# Nanobody against the bL9 C-terminal domain: which substitutions suit this surface?

The target is the C-terminal domain of a large ribosomal subunit protein, bL9, from a Gammaproteobacteria bacterium. The binder is a nanobody of 119 residues. Both chains are numbered sequentially from the first residue shown, so the antibody positions follow no standard scheme.

Target sequence: MNYLWQKPSVKARKISISIKANAQESGSLFGSVGNLDILEALHAEGAEFVTKSSIILPDGPIKEVGEFAVNVELHPEIVKSINVEVLPA

Starting nanobody: QVQLQESGGGLVQAGGSLRLSCAASGITGPVLAMAWYRQTPGKQRERIAIIRIDGSTDYVDSVKGRFTISRDDAKNTMYLQMNSLIPEDTAVYYCNLVLTEDDGWAGFWGRGTQVTVSS

In silico complex, binder last:
């Protein structure tokens, strides 16, 4: 049995970060949250082993408040999903 | 249970050398990175050297050219060769290991080893 089949249920704990950004009342951001913003938040949480190129935003920068699953490629065969919470500033 | 044990600290005169070791046991998945941190009283812990799963390394400027991080993957042990030591290198040195988990990663810390550099 490989590693993927050992845990069929959703894991109780996840890596999660919060980023404050300027937002309209609608929740749309005046700017965006990109790779560098996510990297800086990860480093502030102590994940200094992560580099900018590790952060995958296939649909481009985040443009609204909410919670977003963001992939972090730590090795070509090791990709982890983290939760990014974007809050109004 | 992951355990990290540092060794090789002690008292050394300025200009001298020390080699720190960090042995890891209880490893349950791929090791994403291992790092050395140091801390002086009243200051936050500072990462001074890191070696990543791909073998890449980074150092803070204050130790570049003097300190070398390395690892032995078969033994899950990393080393810090510390040359040309100065009194400002006096600190508690901590081993840090980052381990893969299904939904992210987890960091582990050693208990630390004291390095004291006398002038």
């Amino acid at each position: 049995m490989n590693y993927l089949w050992q845990k069929p249920s959703v894991k109780a704990r996840k890596i999660s970060i919060s980023i404050k950004a300027n937002a309209q009342e609608s929740g749309s951001l005046f700017g965006s949250v990109g790779n560098l913003d996510i990297l800086e938040a990860l480093h502030a949480e102590g994940a200094e082993f992560v580099t900018k190129s590790s952060i995958i935003l296939p649909d481009g920068p985040i443009k609204e408040v909410g919670e977003f699953a963001v992939n972090v490629e730590l090795h070509p065969e090791i990709v982890k999903s983290i939760n990014v919470e974007v809050l109004p500033a | 249970q992951v355990q990290l044990q540092e060794s090789g600290g002690g008292l050394v005169q300025a200009g001298g050398s020390l080699r720190l070791s960090c042995a890891a046991s209880g490893i349950t998945g791929p090791v994403l990175a291992m790092a050395w941190y140091r801390q002086t009283p009243g200051k936050q812990r500072e990462r001074i050297a890191i070696i990543r799963i791909d073998g890449s390394t980074d150092y803070v400027d204050s130790v570049k050219g003097r300190f070398t991080i390395s690892r032995d993957d078969a033994k899950n042990t990393m080393y810090l060769q510390m040359n040309s030591l100065i009194p400002e290198d006096t600190a508690v040195y901590y081993c840090n290991l980052v381990l893969t988990e299904d939904d992210g990663w987890a960091g582990f810390w050693g208990r630390g080893t004291q390095v004291t550099v006398s002038s």

In the model, all three CDRs reach the target. From CDR1, L32 lies against target residues F49, L74 and I78, while P30 touches I78 and A33 touches F49. From CDR2, I50 meets F49, I53 meets H75, and the R52 side chain hydrogen-bonds to the backbone of F49. CDR3 supplies the broadest contact: W105 covers I15, L42, A47, F49, V72, L74, K80 and I82. Nearby, the backbones of E101 and D102 hydrogen-bond to K80, and framework R47 reaches the backbone of E48.

So there is a greasy centre with charged residues around it. Every effect on binding described here is a plausible estimate from a structure prediction model; nothing has been measured.

## T100D with A106M

Both substitutions are in CDR3. T100 only grazes target residues I78 and K80, and A106 has no steady contact with the target.

The modelled interaction gets stronger, and this mutant becomes the working design. D100 now rests on I78 and forms a salt bridge with K80, while M106 still touches nothing steadily. G104 gains a backbone hydrogen bond to K80, though W105 gives up V72 and I82. An acid facing a lysine is a likely contributor, but the two changes are not separated.

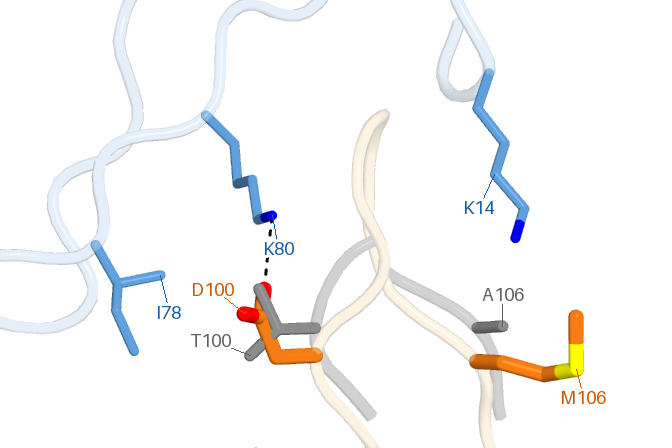
T100D and A106M in close-up, with the old side chains gray, the new ones orange, and target residues K14, I78 and K80 blue. Throughout, dashed lines are the polar contacts of just the one model drawn; a bond that most other predictions lack is treated as absent in the text.

## E101D

E101 sits next to the new aspartate, and its backbone hydrogen-bonds to K80. This substitution shortens the side chain by one carbon and keeps the negative charge.

The calculation sees practically no difference, so E101 stays. The binder shifts a little, D101 keeps the backbone bond to K80, and D102 adds another. Keeping the charge probably helps make the swap so quiet.

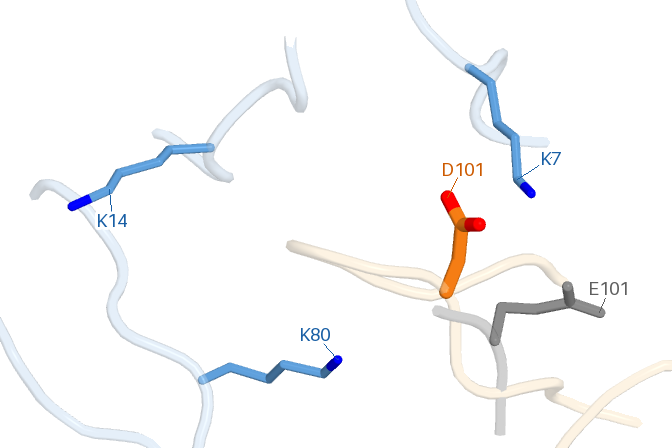
E101D beside target residues K7, K14 and K80.

## D102Q with W105L

D102 lightly touches K80. W105 is the big hydrophobic contact of CDR3, lying on I15, L42, A47, F49, L74 and K80.

This mutant is strongly disfavored by the calculation, and the working design is kept. The model no longer settles on a believable arrangement, so there are no new contacts to interpret. Leucine offers much less surface than tryptophan, which may be the larger loss, but D102Q came along with it and can't be ruled out.

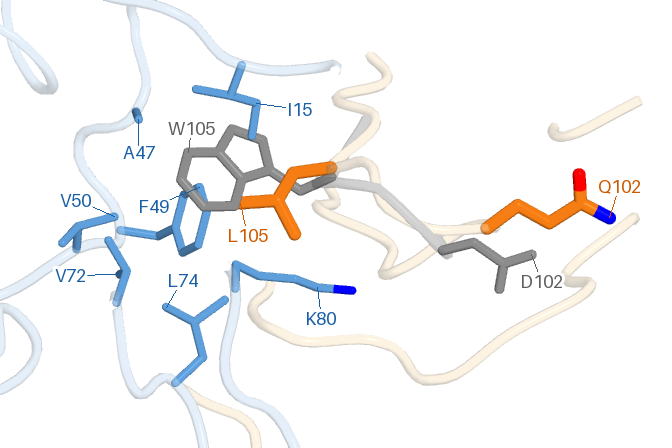
D102Q and W105L laid onto the earlier design's pose, with target residues I15, A47, F49, V50, V72, L74 and K80.

## R52Y with E101G

In CDR2, the R52 side chain hydrogen-bonds to the backbone of F49 and lies on T51. In CDR3, E101 holds K80 through its backbone.

The modelled interaction gets weaker, and neither change is kept. The nanobody adopts a different pose in which Y52 rests on L74 and H75, while G101 has no steady contact. The tyrosine finds a surface, but the arginine's polar contact and the bond from position 101 are both gone. Which loss matters more is unclear.

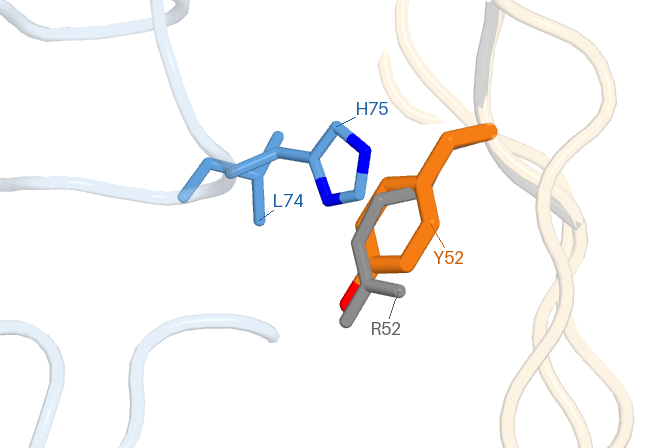
R52Y with the old binder laid onto the new pose, near target residues L74 and H75.

## L32H with D100I

L32 fills the space between F49, L74 and I78. D100 touches I78 and pairs with K80.

The prediction falls sharply, and the working design stands. No reliable binding arrangement emerges. The pair puts a more polar side chain where the target is greasy and removes the negative charge facing a lysine, so either change could plausibly hurt.

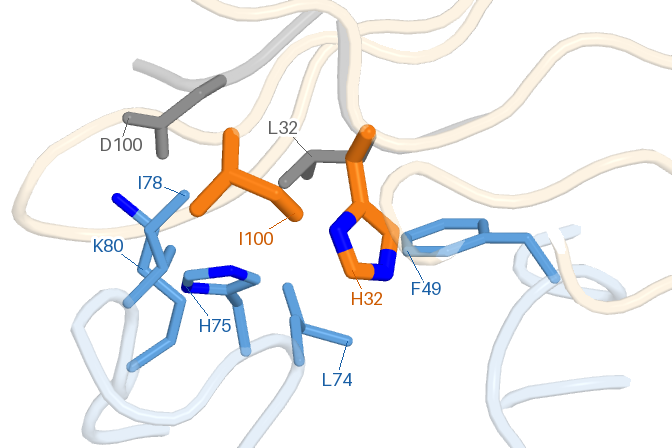
L32H and D100I laid onto the earlier design's pose, with target residues F49, L74, H75, I78 and K80.

## L32T

Here position 32 changes alone. L32 is still the leucine lying on F49, L74 and I78, and threonine is smaller and more polar.

The calculation disfavors this mutant heavily, so L32 remains. Again the model fails to place the binder with any confidence. With only one substitution present, the effect belongs to position 32. The probable reason is the loss of hydrophobic surface against three hydrophobic neighbors.

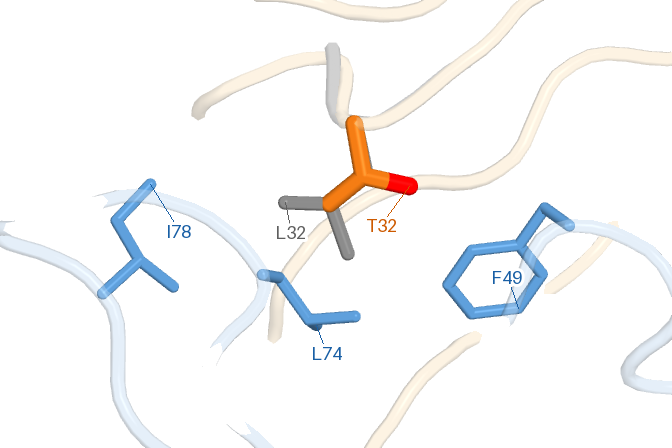
L32T laid onto the earlier design's pose, with target residues F49, L74 and I78.

## G107D

G107, late in CDR3, makes no steady contact with the target. The substitution gives it a side chain and a negative charge.

The modelled interaction gets stronger, and D107 joins the working design. It hydrogen-bonds to S9 and rests against it. Elsewhere, R47 exchanges its bond to the E48 backbone for a salt bridge with the E48 side chain, I50 moves from F49 to E48, and Y37 loses a hydrogen bond to E48. The new polar contact with S9 is a reasonable explanation, perhaps helped by the R47 pairing.

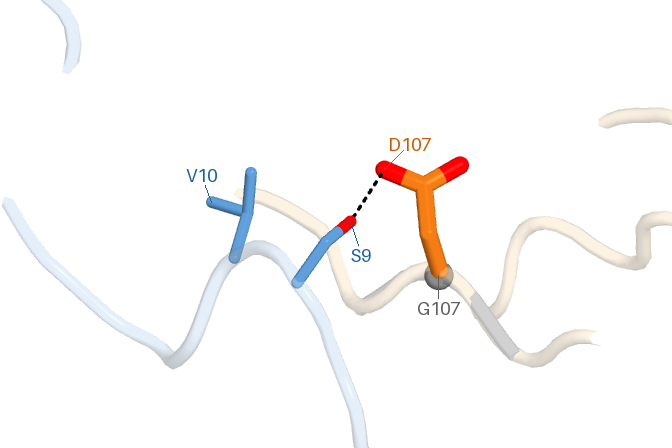
G107D with the old binder laid onto the new pose, near target residues S9 and V10.

## D100Q with F108Y

D100 forms the salt bridge with K80. F108, at the end of CDR3, brushes W5, Q6 and P8.

This mutant comes out far weaker in the model, and both original residues stay. Q100 lies on I78 but cannot form a salt bridge, and Y108 has no steady contact. The backbone bonds from E101 and G104 to K80 also disappear, as does L32's contact with I78. Losing the charge opposite K80 is the likeliest cause, though F108Y shares the blame until tested alone.

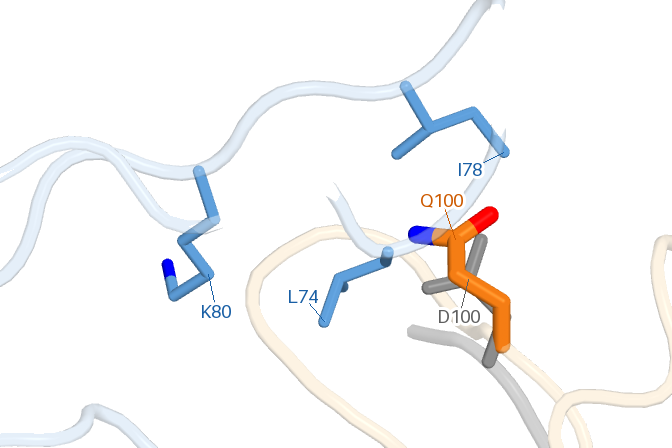
D100Q near target residues L74, I78 and K80.

## D107R with F108L

D107 hydrogen-bonds to S9 and rests on it, while F108 lightly touches W5, Q6 and P8. The first substitution reverses a charge; the second swaps an aromatic ring for a smaller hydrophobic group.

The calculation disfavors the pair, and the working design is unchanged. R107 is not idle: it bonds to S9 through its backbone, reaches the G46 backbone and forms a salt bridge with E48. But R47 loses its own salt bridge with E48, and D103 loses A12 and R13. The new arginine seems to replace one charge pair more than add one. L108 only brushes S9.

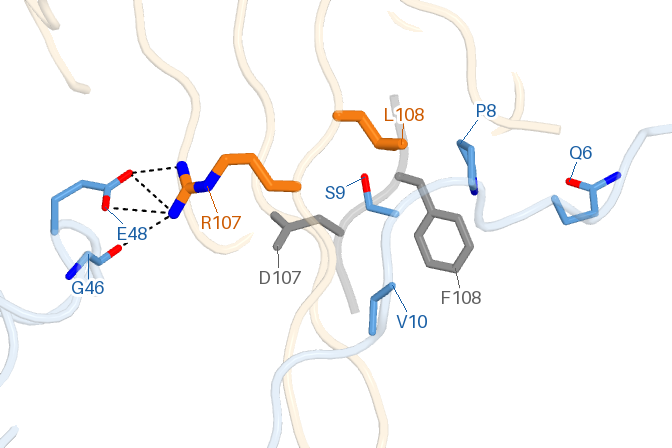
D107R and F108L near target residues Q6, P8, S9, V10, G46 and E48.

## V98Y with W105Y

V98 lies on F49. W105 now covers V10, I15, A47 and F49. Both positions become tyrosine.

The modelled interaction gets stronger, and both tyrosines are carried forward. Y98 reaches E48 as well as F49. Y105 keeps I15, A47 and F49, adds R13, and makes a backbone-to-backbone hydrogen bond with it. M106 now meets A12, and D107 forms a salt bridge with R13, while R47 and D103 lose some packing. Tyrosine's mix of ring and hydroxyl plausibly suits this half-greasy, half-polar area, but the pair doesn't show which position matters more.

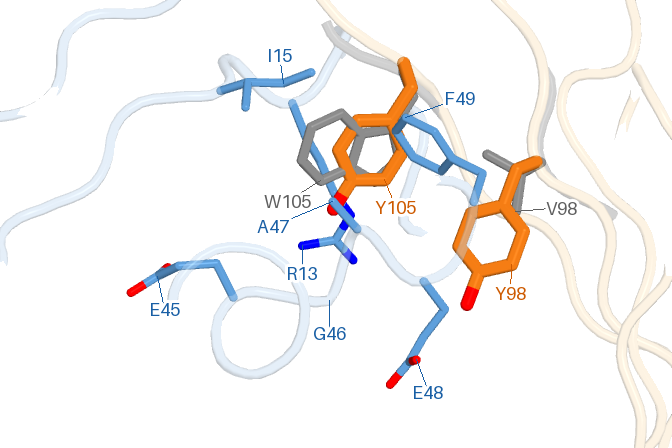
V98Y and W105Y near target residues R13, I15, E45, G46, A47, E48 and F49.

## E101D with D103E

E101 rests on A12 and keeps its backbone bond to K80. D103 brushes R13 and K14. The two acids trade lengths.

The result is level with the working design, which therefore stays. D101 preserves both contacts, and E103 adds a light touch on A12. Neither charge changes, which fits the flat outcome.

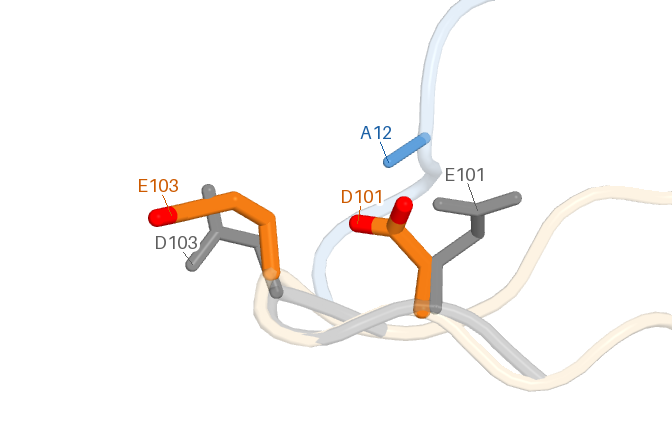
E101D and D103E near target residue A12.

## A33Y with Y98T

A33 is a small CDR1 residue on F49. Y98 covers E48 and F49.

The prediction drops a long way, and neither substitution is kept. Y33 takes up contact with E48 and F49, T98 retains only F49, R47 regains E48 and I50 loses it. On paper that is nearly an even trade, so the contacts don't explain the size of the drop.

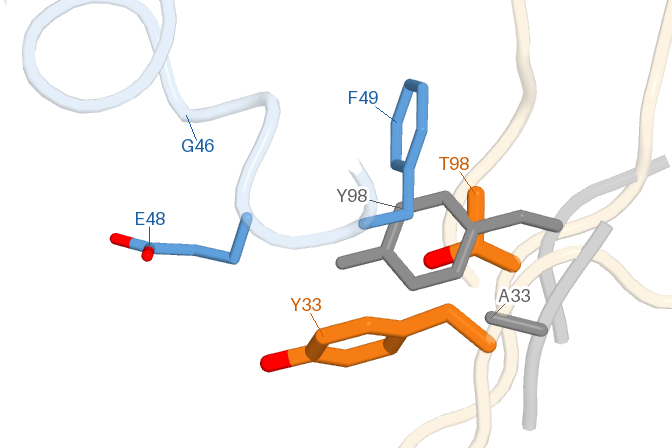
A33Y and Y98T near target residues G46, E48 and F49.

## F108Y

This substitution now appears by itself. F108 rests on S9 in the current pose, and tyrosine adds a hydroxyl to the same ring.

The calculation barely registers it, so F108 stays. Y108 touches S9 more lightly. Retaining the aromatic ring may be enough at this edge position.

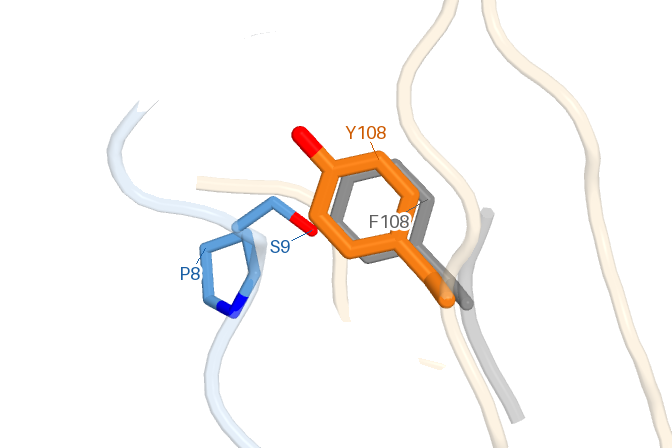
F108Y near target residues P8 and S9.

## D103E

D103 lightly touches R13 and K14, and glutamate extends the same charge a little further.

Nothing meaningful changes in the score, and D103 remains. E103 touches the same two residues plus I15, all lightly. A contact this loose probably has little to gain from one more carbon.

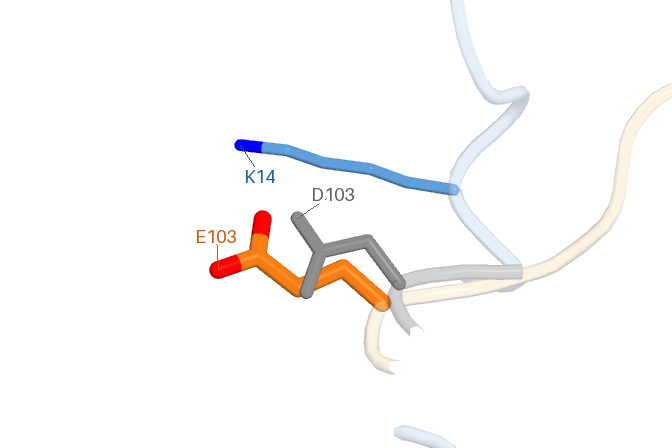
D103E near target residue K14.

## Y98R with D100F

Y98 lies on E48 and F49. D100 combines packing on I78 with the salt bridge to K80.

The modelled interaction weakens severely, and the working design is retained. R98 looks busy, with a salt bridge to E48, a hydrogen bond to the G46 backbone and contact with F49. F100 covers L74 and I78 but has no charge for K80, and E101 loses both A12 and its K80 bond. The gains near E48 apparently don't repay the losses around K80, though the pair leaves the shares open.

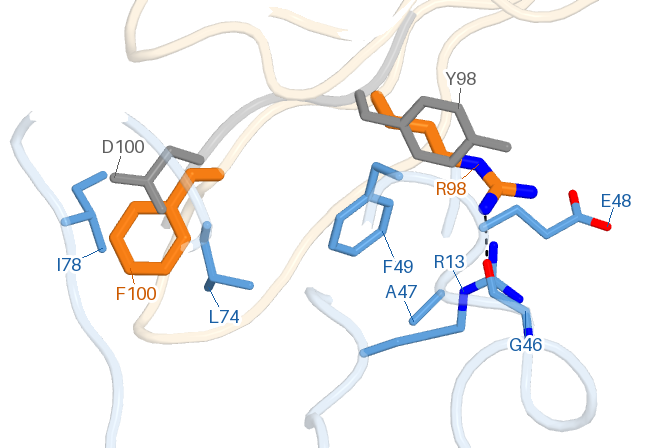
Y98R and D100F near target residues R13, G46, A47, E48, F49, L74 and I78.

## G104D with Y105L

G104 hydrogen-bonds to K80 through its backbone. Y105 lies on R13, I15, A47 and F49, with its backbone bonded to that of R13.

This mutant is strongly disfavored, and both residues stay. The pose shifts. D104 only brushes R13 and K14, while L105 keeps the backbone bond but loses R13 and A47 from its packing. D102 picks up a backbone bond to K80 as E101 loses its own. The smaller, non-aromatic leucine is a plausible weak point, but G104D may matter too.

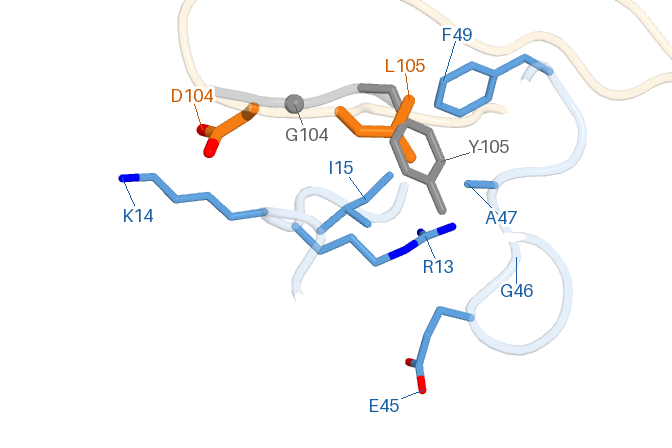
G104D and Y105L near target residues R13, K14, I15, E45, G46, A47 and F49.

## L32G with Y105W

L32 still lies on F49, L74 and I78, and Y105 still holds R13, I15, A47 and F49. One substitution removes a side chain; the other restores the starting tryptophan.

The prediction collapses, and the working design stands. The model finds no dependable placement. Since tryptophan at 105 was workable in earlier designs, the missing leucine is the stronger suspect, but this pair alone cannot prove it.

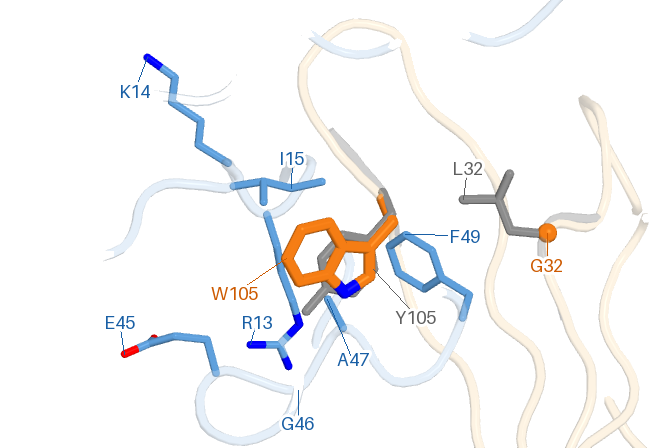
L32G and Y105W laid onto the earlier design's pose, with target residues R13, K14, I15, E45, G46, A47 and F49.

## I53F

I53, in CDR2, rests on H75. Phenylalanine is also hydrophobic, but larger.

The calculation disfavors it by a wide margin, so I53 remains. F53 still meets H75, and R52 even gains a hydrogen bond to the F49 backbone. However, L32 loses I78 and Y98 loses E48. The added bulk may disturb these neighbors.

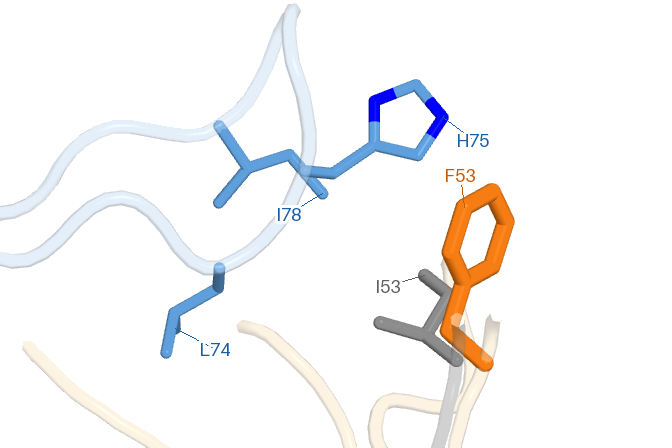
I53F near target residues L74, H75 and I78.

## E101D, on the current design

E101 rests on A12 and bonds to K80 through its backbone. The same substitution was neutral in an earlier background.

It is neutral again, and E101 is kept. D101 only grazes A12 and K80, while the Y105 side chain gains a hydrogen bond to the G46 backbone. The unchanged charge and that new bond may offset the looser contact.

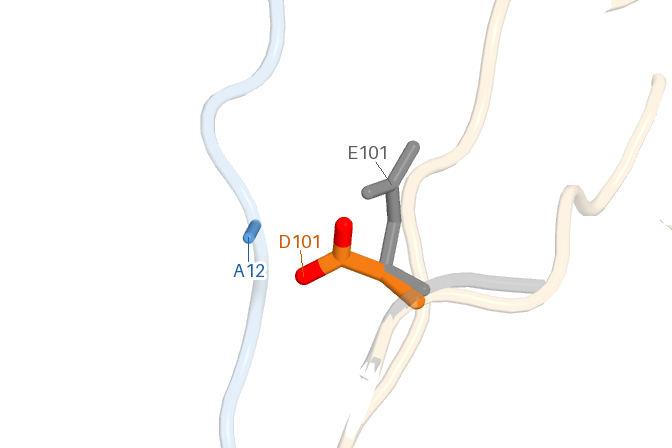
E101D near target residue A12.

## The final design

The best design overall carries T100D, A106M, G107D, V98Y and W105Y, and its modelled interaction is far stronger than that of the starting nanobody.

Final nanobody: QVQLQESGGGLVQAGGSLRLSCAASGITGPVLAMAWYRQTPGKQRERIAIIRIDGSTDYVDSVKGRFTISRDDAKNTMYLQMNSLIPEDTAVYYCNLYLDEDDGYMDFWGRGTQVTVSS

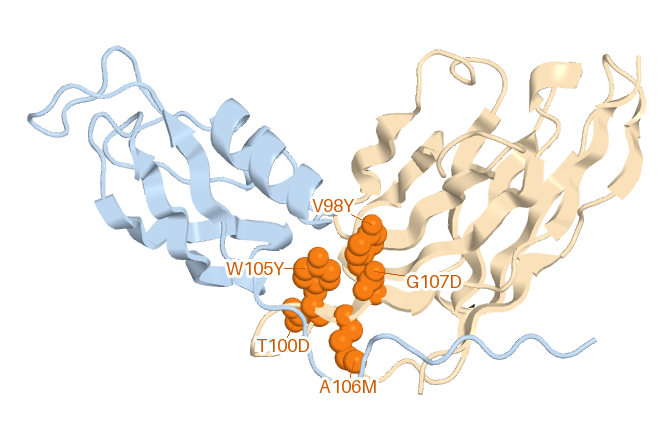
The whole final complex, with the target pale blue, the binder pale orange, and the side chains that differ from the start shown as orange spheres.

## What this target wants from a binder

The predictions favor a hydrophobic core with well-placed charges around it. Position 32 is the clearest case: leucine suits the patch formed by F49, L74 and I78, and threonine alone is enough to ruin the prediction. Histidine and glycine fail there too, though in pairs. Position 53 wants isoleucine against H75; phenylalanine shows that more hydrophobic bulk is not automatically better.

Around K80, the predictions favor an acid at position 100. Aspartate arrives in a favorable pair, and isoleucine, glutamine and phenylalanine each appear in strongly unfavorable ones. No mutant isolates this position, but the pattern agrees with simple charge pairing. At 101 and 103, aspartate and glutamate are interchangeable. At 107, aspartate helps on its own, first through S9 and later beside R13, whereas arginine does worse in a pair.

Position 105 favors a broad aromatic side chain over I15, A47 and F49. Both pairs containing leucine there fare badly, while tryptophan and tyrosine each appear in workable designs. Tyrosine at 98 fits next to E48 and F49; threonine and arginine do poorly, again only in pairs. Position 108 accepts either phenylalanine or tyrosine.

What to avoid, then, is polarity or missing bulk at 32, extra bulk at 53, and giving up the acid that faces K80. It also pays to be wary of a new contact that looks good by itself: several disfavored mutants gain a salt bridge or a packing surface while contacts elsewhere fall away.